Side-chain changes in a minibinder against TPD1

The binder covered a surface of the plant protein TPD1 (from Petrosaviidae) that was formed mostly by loops, together with a short stretch of strand. Aromatic and aliphatic side chains lay there among small polar residues and arginines. All structures and effects on binding described here were computed by a prediction model, and none was measured in a laboratory.

Target sequence: MSLKVEERMGEEGLCSKEDILLYQGETAPLPNGIPTYTVQILNTCAGSCAVGVIHVRCGWFSSARLINPRVFRRLSFDDCLVNDGAAIAPGDSVSFQYANSFPYPLSVASGAC

Starting design, an 84-residue minibinder: SKEEKELYEKFLSIMKEKAKKYGGELTEELIRKIVREYFKKFKEIFEELLEKAKNGEIPLDEQLTFVALEAILTALYELEEENQ

A model of the two together, with the target as the first chain:
Amino acid sequence: MSLKVEERMGEEGLCSKEDILLYQGETAPLPNGIPTYTVQILNTCAGSCAVGVIHVRCGWFSSARLINPRVFRRLSFDDCLVNDGAAIAPGDSVSFQYANSFPYPLSVASGAC
Amino acid sequence: SKEEKELYEKFLSIMKEKAKKYGGELTEELIRKIVREYFKKFKEIFEELLEKAKNGEIPLDEQLTFVALEAILTALYELEEENQ
Repeated sequence: MSLKVEERMGEEGLCSKEDILLYQGETAPLPNGIPTYTVQILNTCAGSCAVGVIHVRCGWFSSARLINPRVFRRLSFDDCLVNDGAAIAPGDSVSFQYANSFPYPLSVASGAC
Repeated sequence: SKEEKELYEKFLSIMKEKAKKYGGELTEELIRKIVREYFKKFKEIFEELLEKAKNGEIPLDEQLTFVALEAILTALYELEEENQ
């Protein structure tokens, strides 16, 4: 008979926003020559904390390539919402592409367990 | 300001044009409301675009078009969510 698994995740073991990593890299341009950038947001928390309500500092972000608003959309200047506020489990990621003549310095602003 | 009014009218014109192609059920009345709210809520975006265009760093009409497409897609998404 198996034991019930009681997690031992302490509050100190919950991840911080530094464990939510945002990567972006240049990818193949659109047919019309506009550069594209692929963004990946990864939950690297060691515990079982699914991090939701992730906000990204996005400045004046815009894109020639439409992005599914459920994945990434603007709430206000310098405030964009990831995954419609839904949590990303440890080890999982969300990704999208944007297109513009220049990259935006996107960064994670906040998240919650 | 005069520059702000000109930018507003340019953005409104672009929004109307793109809404015909991509806007689905967005009425002209709703488009005007969206433009008004966008200019009020996201003033910093428009100020940044105007500044960069004055410096020759970006083509203003093209970048306004990207903002308009974002606004339309967001509006359609929000309407869809309200109907769920």

The starting design met the target mainly through its second and third helices. On helix 2, I45, E48, L49 and K52 gathered around target W60, and E44 and I45 touched target F77. Binder F42 lay along the target strand from R74 to S76, where binder K41 hydrogen-bonded to the backbone of target L75. Binder I58, in the connecting loop, and Q63, on helix 3, rested against target F102. Further along helix 3, F66, E70, L73 and Y77 met target residues in the stretch from S62 to R74. Each variant was built from the best design so far, called the reference, and compared with it.

The first variant combined I to K at position 45 with L to G at position 73, and predicted binding deteriorated. Binder I45 had sat against target W60, R74 and F77, and binder L73 against target L66 and P69. The variant could not be placed reliably on the target. Lysine may have brought an unwelcome charge near the arginine, and glycine both removes a side chain and loosens a helix, but the two effects could not be separated.

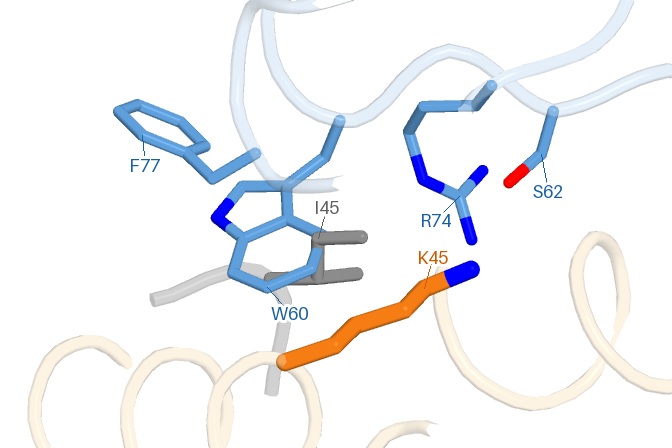
I to K at position 45 beside target W60, S62, R74 and F77, with the old side chain in gray, the new one in orange and target residues in blue. Each close-up shows one of several predicted models, with close polar atoms joined by dashes; the discussion ignores those that don't recur across predictions.

Modelled binding after E to P at position 70 weakened. Binder E70 had formed a salt bridge with target R74, and no dependable pose emerged for the variant. Proline carries no charge and lacks the backbone NH that a helix uses for hydrogen bonding, so it may also have distorted helix 3.

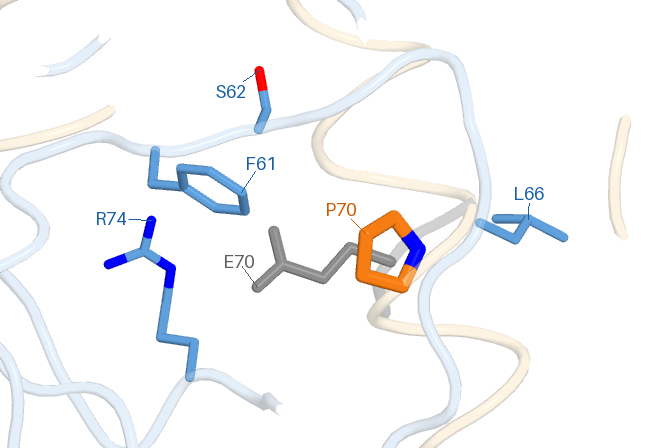
E to P at position 70, overlaid on the reference pose, with target F61, S62, L66 and R74.

The binder carrying Y to K at position 77 was predicted to underperform the reference. On helix 3, the tyrosine had contacted target P69, R70 and R73 and hydrogen-bonded to target D84. The placement of the variant was uncertain. A flexible, positive side chain was probably a poor substitute for a flat ring beside target arginines.

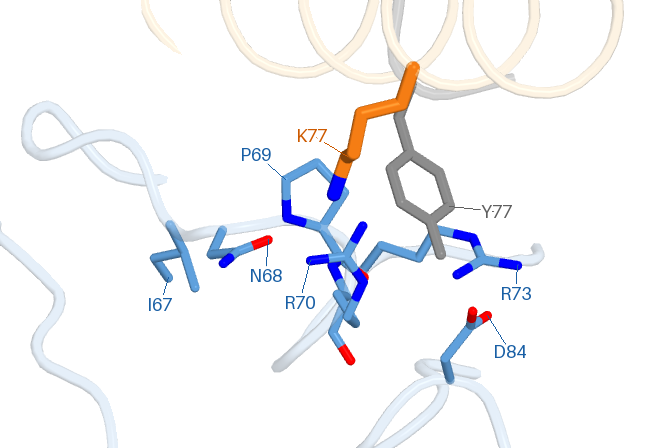
Y to K at position 77, overlaid on the reference pose, with target residues including P69, R70, R73 and D84.

For E to F at position 70, the prediction was weaker binding. Phenylalanine could not reproduce the salt bridge to target R74, and the complex had no well-defined arrangement. Because a helix accepts phenylalanine far more readily than proline, this result suggested that the glutamate side chain itself was useful in the starting design.

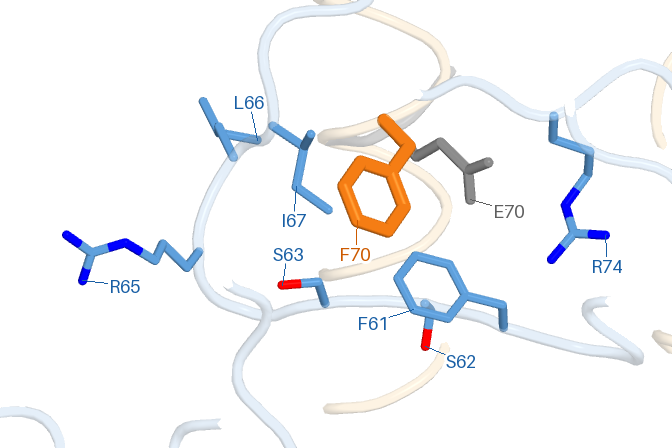
E to F at position 70, overlaid on the reference pose, with target residues including S62, R65, L66 and R74.

Computed binding after F to Y at position 66 and L to Q at position 73, both on helix 3, improved. Binder Y66 kept the phenylalanine's contacts with target S63, A64 and N100, though not with S62. Binder Q73 still lay against target L66 and P69 and added a hydrogen bond to the backbone of target I67. Loops often leave backbone groups free for an amide to pair with, which could explain the gain, although neither change was tested alone. Both entered the reference.

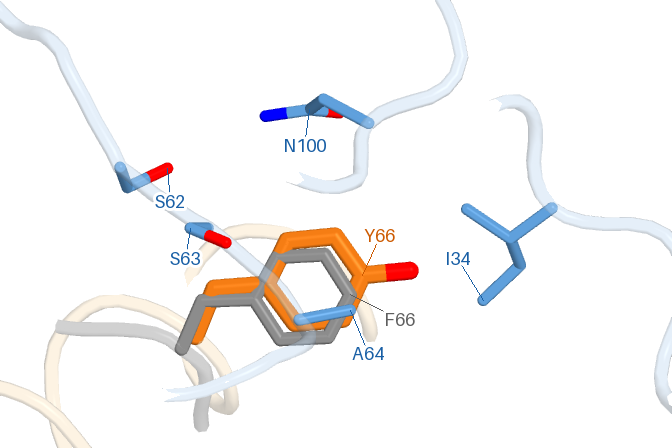
F to Y at position 66, with target I34, S62, S63, A64 and N100.

The variant with T to M at position 74 outperformed the reference in predicted binding, and the change was kept. The threonine, on helix 3, had made no persistent contact with the target, and the methionine only grazed target R74. So light a contact did not explain the improvement. Methionine's longer reach and stronger preference for a helix may have contributed.

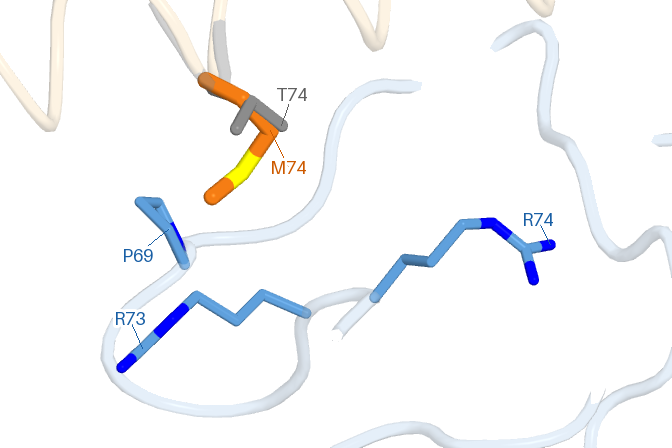
T to M at position 74, with target P69, R73 and R74.

With E to G at position 44, the computed result was a decline in binding. Binder E44 had leaned on target F77, which the glycine scarcely reached. The methylene groups of glutamate can cover part of an aromatic ring, and removing them probably exposed that ring while making helix 2 more flexible.

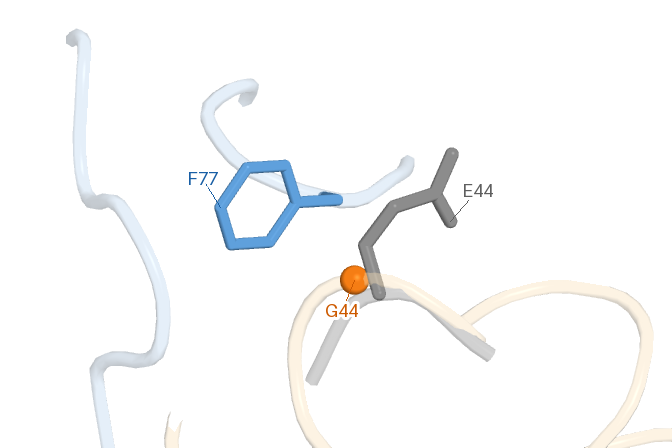
E to G at position 44, with target F77.

Predicted binding after Y to N at position 38 deteriorated. This helix 2 tyrosine had only brushed target R74, and the asparagine made no lasting contact. Elsewhere, binder E70 no longer packed against target R74 and binder Y77 left target R73, while binder Q63 gained contact with target W60. These scattered shifts suggested that the large ring helped to position the helices from the margin of the interface.

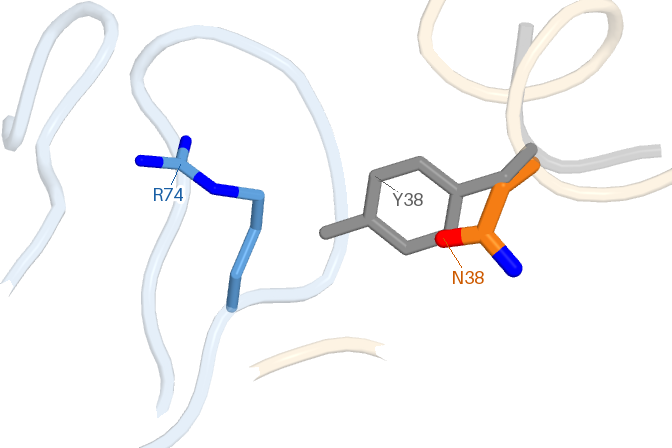
Y to N at position 38, with target R74.

The binder bearing L to I at position 49 fell short of the reference in modelled binding. Both side chains touched target W60, and binder Q63 even added contact with that tryptophan and a hydrogen bond to target S62. The contacts therefore did not account for the loss. Isoleucine branches next to the backbone and may have fitted this part of helix 2 less well.

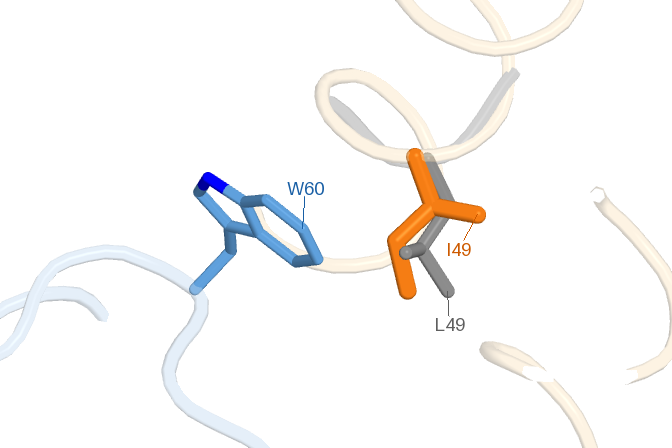
L to I at position 49, with target W60.

The outcome for Q to S at position 63 was a large drop in predicted binding. Binder Q63 had hydrogen-bonded to target N100 while lying against target F102, and the variant had no trustworthy pose. Serine is also polar, but it was probably too short either to reach the asparagine or to cover the ring.

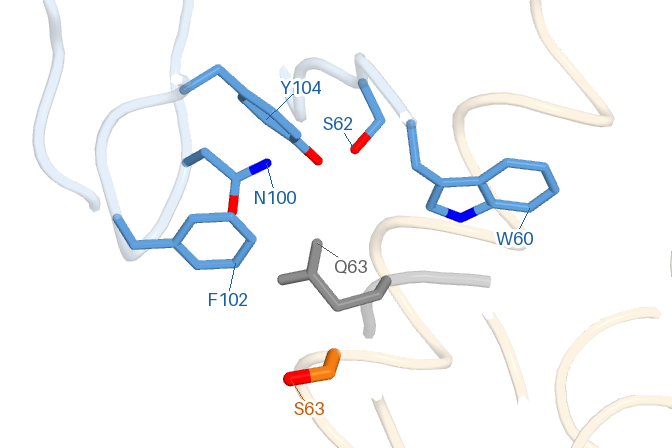
Q to S at position 63, with target W60, S62, N100, F102 and Y104.

Expected binding after L to A at position 69 remained comparable. The leucine, on helix 3, had made only glancing contact with target A64 and L66, and the alanine settled against target L66. The bulk of leucine apparently added little here. With no improvement, the reference retained L69.

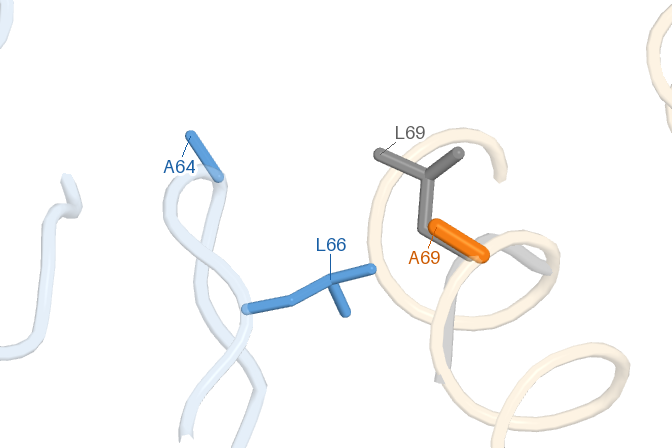
L to A at position 69, with target A64 and L66.

The variant carrying F to W at position 42 was predicted to bind better than the reference and replaced it. Tryptophan lay on the same target strand residues, R74, L75 and S76, where its larger ring presumably offered a broader face. Contacts also shifted along helix 3: binder E62 gained a hydrogen bond to target S101, binder Y66 exchanged target S63 for I34, and binder L69 closed onto target A64. Binder E70 lost both its packing and its salt bridge with target R74, so an improvement was possible without that pairing. The benefit may have come partly from a reseating of the whole binder.

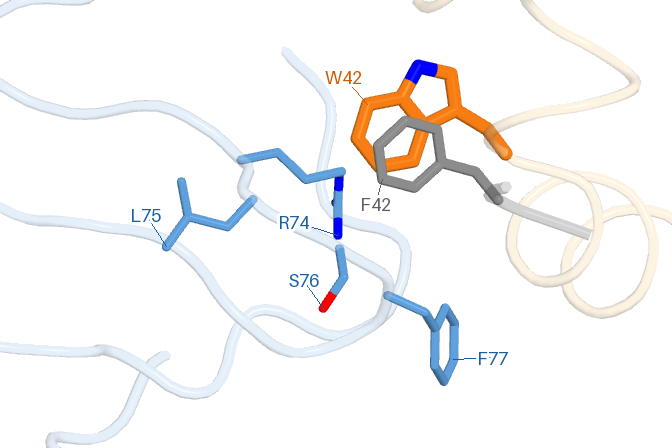
F to W at position 42, with target R74, L75, S76 and F77.

For I to F at position 45, modelled binding deteriorated sharply. Phenylalanine kept the contacts with target W60 and R74 but lost that with F77. On helix 3, binder L69 parted from target A64 and binder Q73 from target R65. The rigid ring may have been too large for the space that isoleucine filled, disturbing the neighboring helix as well.

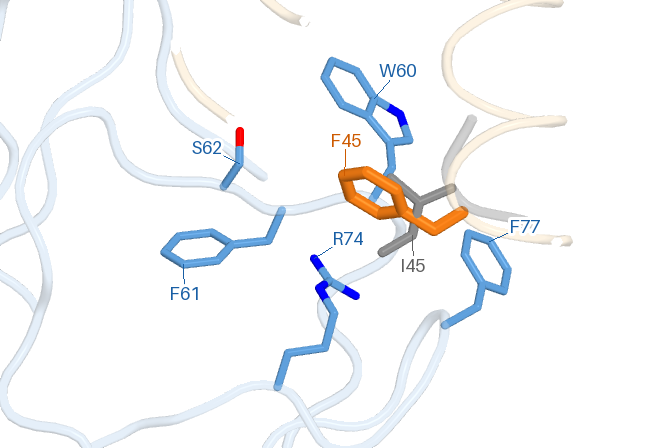
I to F at position 45, with target W60, F61, S62, R74 and F77.

Computed binding after L to T at position 69 was much poorer. Threonine still touched target A64, but its neighbors lost hydrogen bonds to the target backbone, from binder E70 to S63 and from binder Q73 to A64. Binder Q73 also lost contact with target R65. Since alanine had been tolerated in an earlier reference, smaller size was an unlikely cause. Threonine's branching next to the backbone and weak helix preference offered a more plausible one.

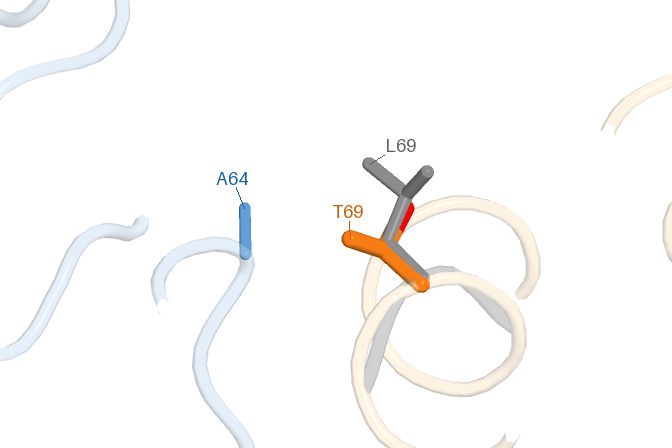
L to T at position 69, with target A64.

The binder with L to E at position 69 surpassed the reference in predicted binding, and the change was adopted. Glutamate maintained the contact with target A64. Binder E70 recovered its salt bridge with target R74, while binder W42 gave up target S76. Binder E69 formed no salt bridge of its own with the target, so its benefit seemed indirect. Like leucine and alanine it suits a helix, and its negative charge may have complemented this arginine-bearing surface.

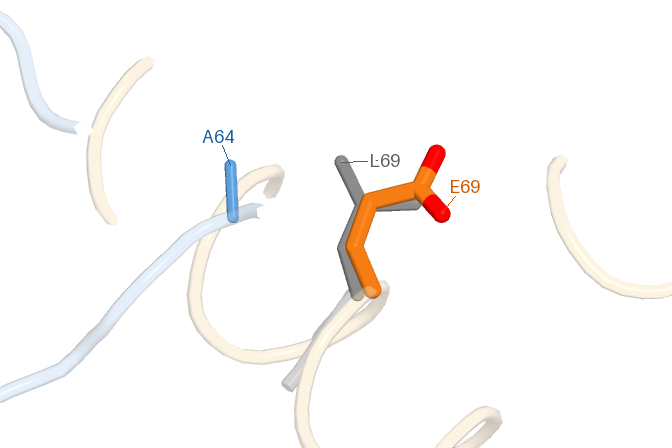
L to E at position 69, with target A64.

The prediction for L to V at position 49 was a loss of binding strength. Valine remained against target W60. Binder Y66 lost a hydrogen bond to target S101 while binder Q63 gained one, and binder W42 and I58 picked up target S76 and W60, respectively. These mixed shifts gave no clear explanation. However, valine shares isoleucine's branching, which supported the inference that leucine's shape or helix preference mattered here.

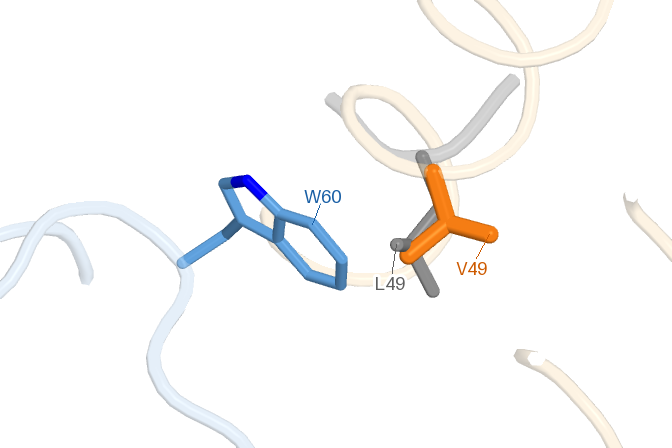
L to V at position 49, with target W60.

Modelled binding after Q to I at position 73 fell steeply. In the reference, binder Q73 hydrogen-bonded to the backbone of target A64 and L66 and lay against target R65 and L66. The variant could not be positioned with any certainty. An isoleucine side chain cannot form those bonds, so the result pointed to the glutamine amide as an anchor on this loop, though a poor fit of the branched side chain may have added to the loss.

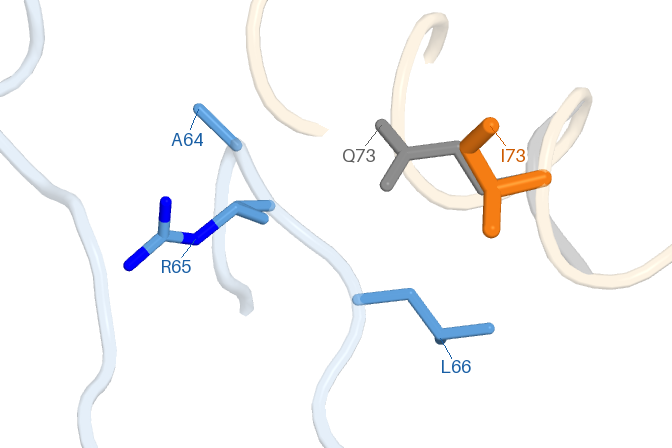
Q to I at position 73, overlaid on the reference pose, with target A64, R65 and L66.

The best design overall carried F to W at position 42, F to Y at position 66, L to E at position 69, L to Q at position 73 and T to M at position 74. Its predicted binding was far better than that of the starting design, and its interface was modelled with confidence.

Final sequence: SKEEKELYEKFLSIMKEKAKKYGGELTEELIRKIVREYFKKWKEIFEELLEKAKNGEIPLDEQLTYVAEEAIQMALYELEEENQ

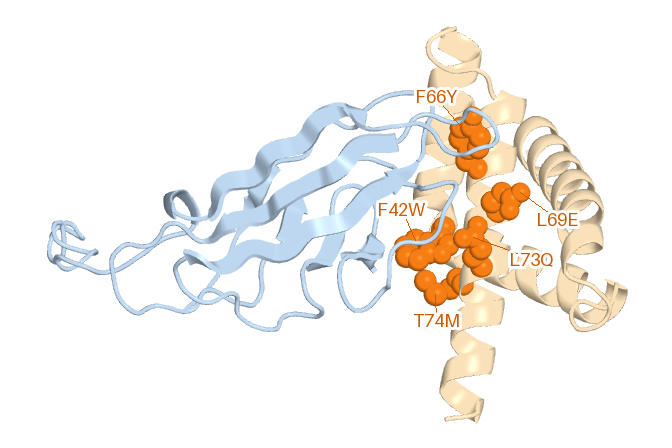
The whole final complex, with the target in pale blue, the binder in pale orange and the side chains that differ from the start as orange spheres.

Taken together, the predictions favored close nonpolar packing from helix 2 over target W60, F77 and the adjacent strand. Binder position 42 benefited from a broad tryptophan ring, whereas position 45 did much better with compact isoleucine than with phenylalanine, and position 49 preferred leucine. Binder E44 and Y38 were both worth retaining.

On helix 3, the predictions favored polar side chains long enough to reach the target loops, above all Q63 at target N100 and F102, and Q73 at the backbone of target A64 and L66. Glutamate was preferred at binder positions 69 and 70, the latter pairing with target R74. Binder M74 and Y77 covered target L66 and P69 in the final complex. Binder Y66 hydrogen-bonded to target S101 and binder E81 paired with target R70, although neither contribution was isolated. The predictions argued against shortening binder residues 38, 44 and 63, placing proline or phenylalanine at 70, placing lysine at 77, and using side chains that branch next to the backbone at 49, 69, 73 and 74.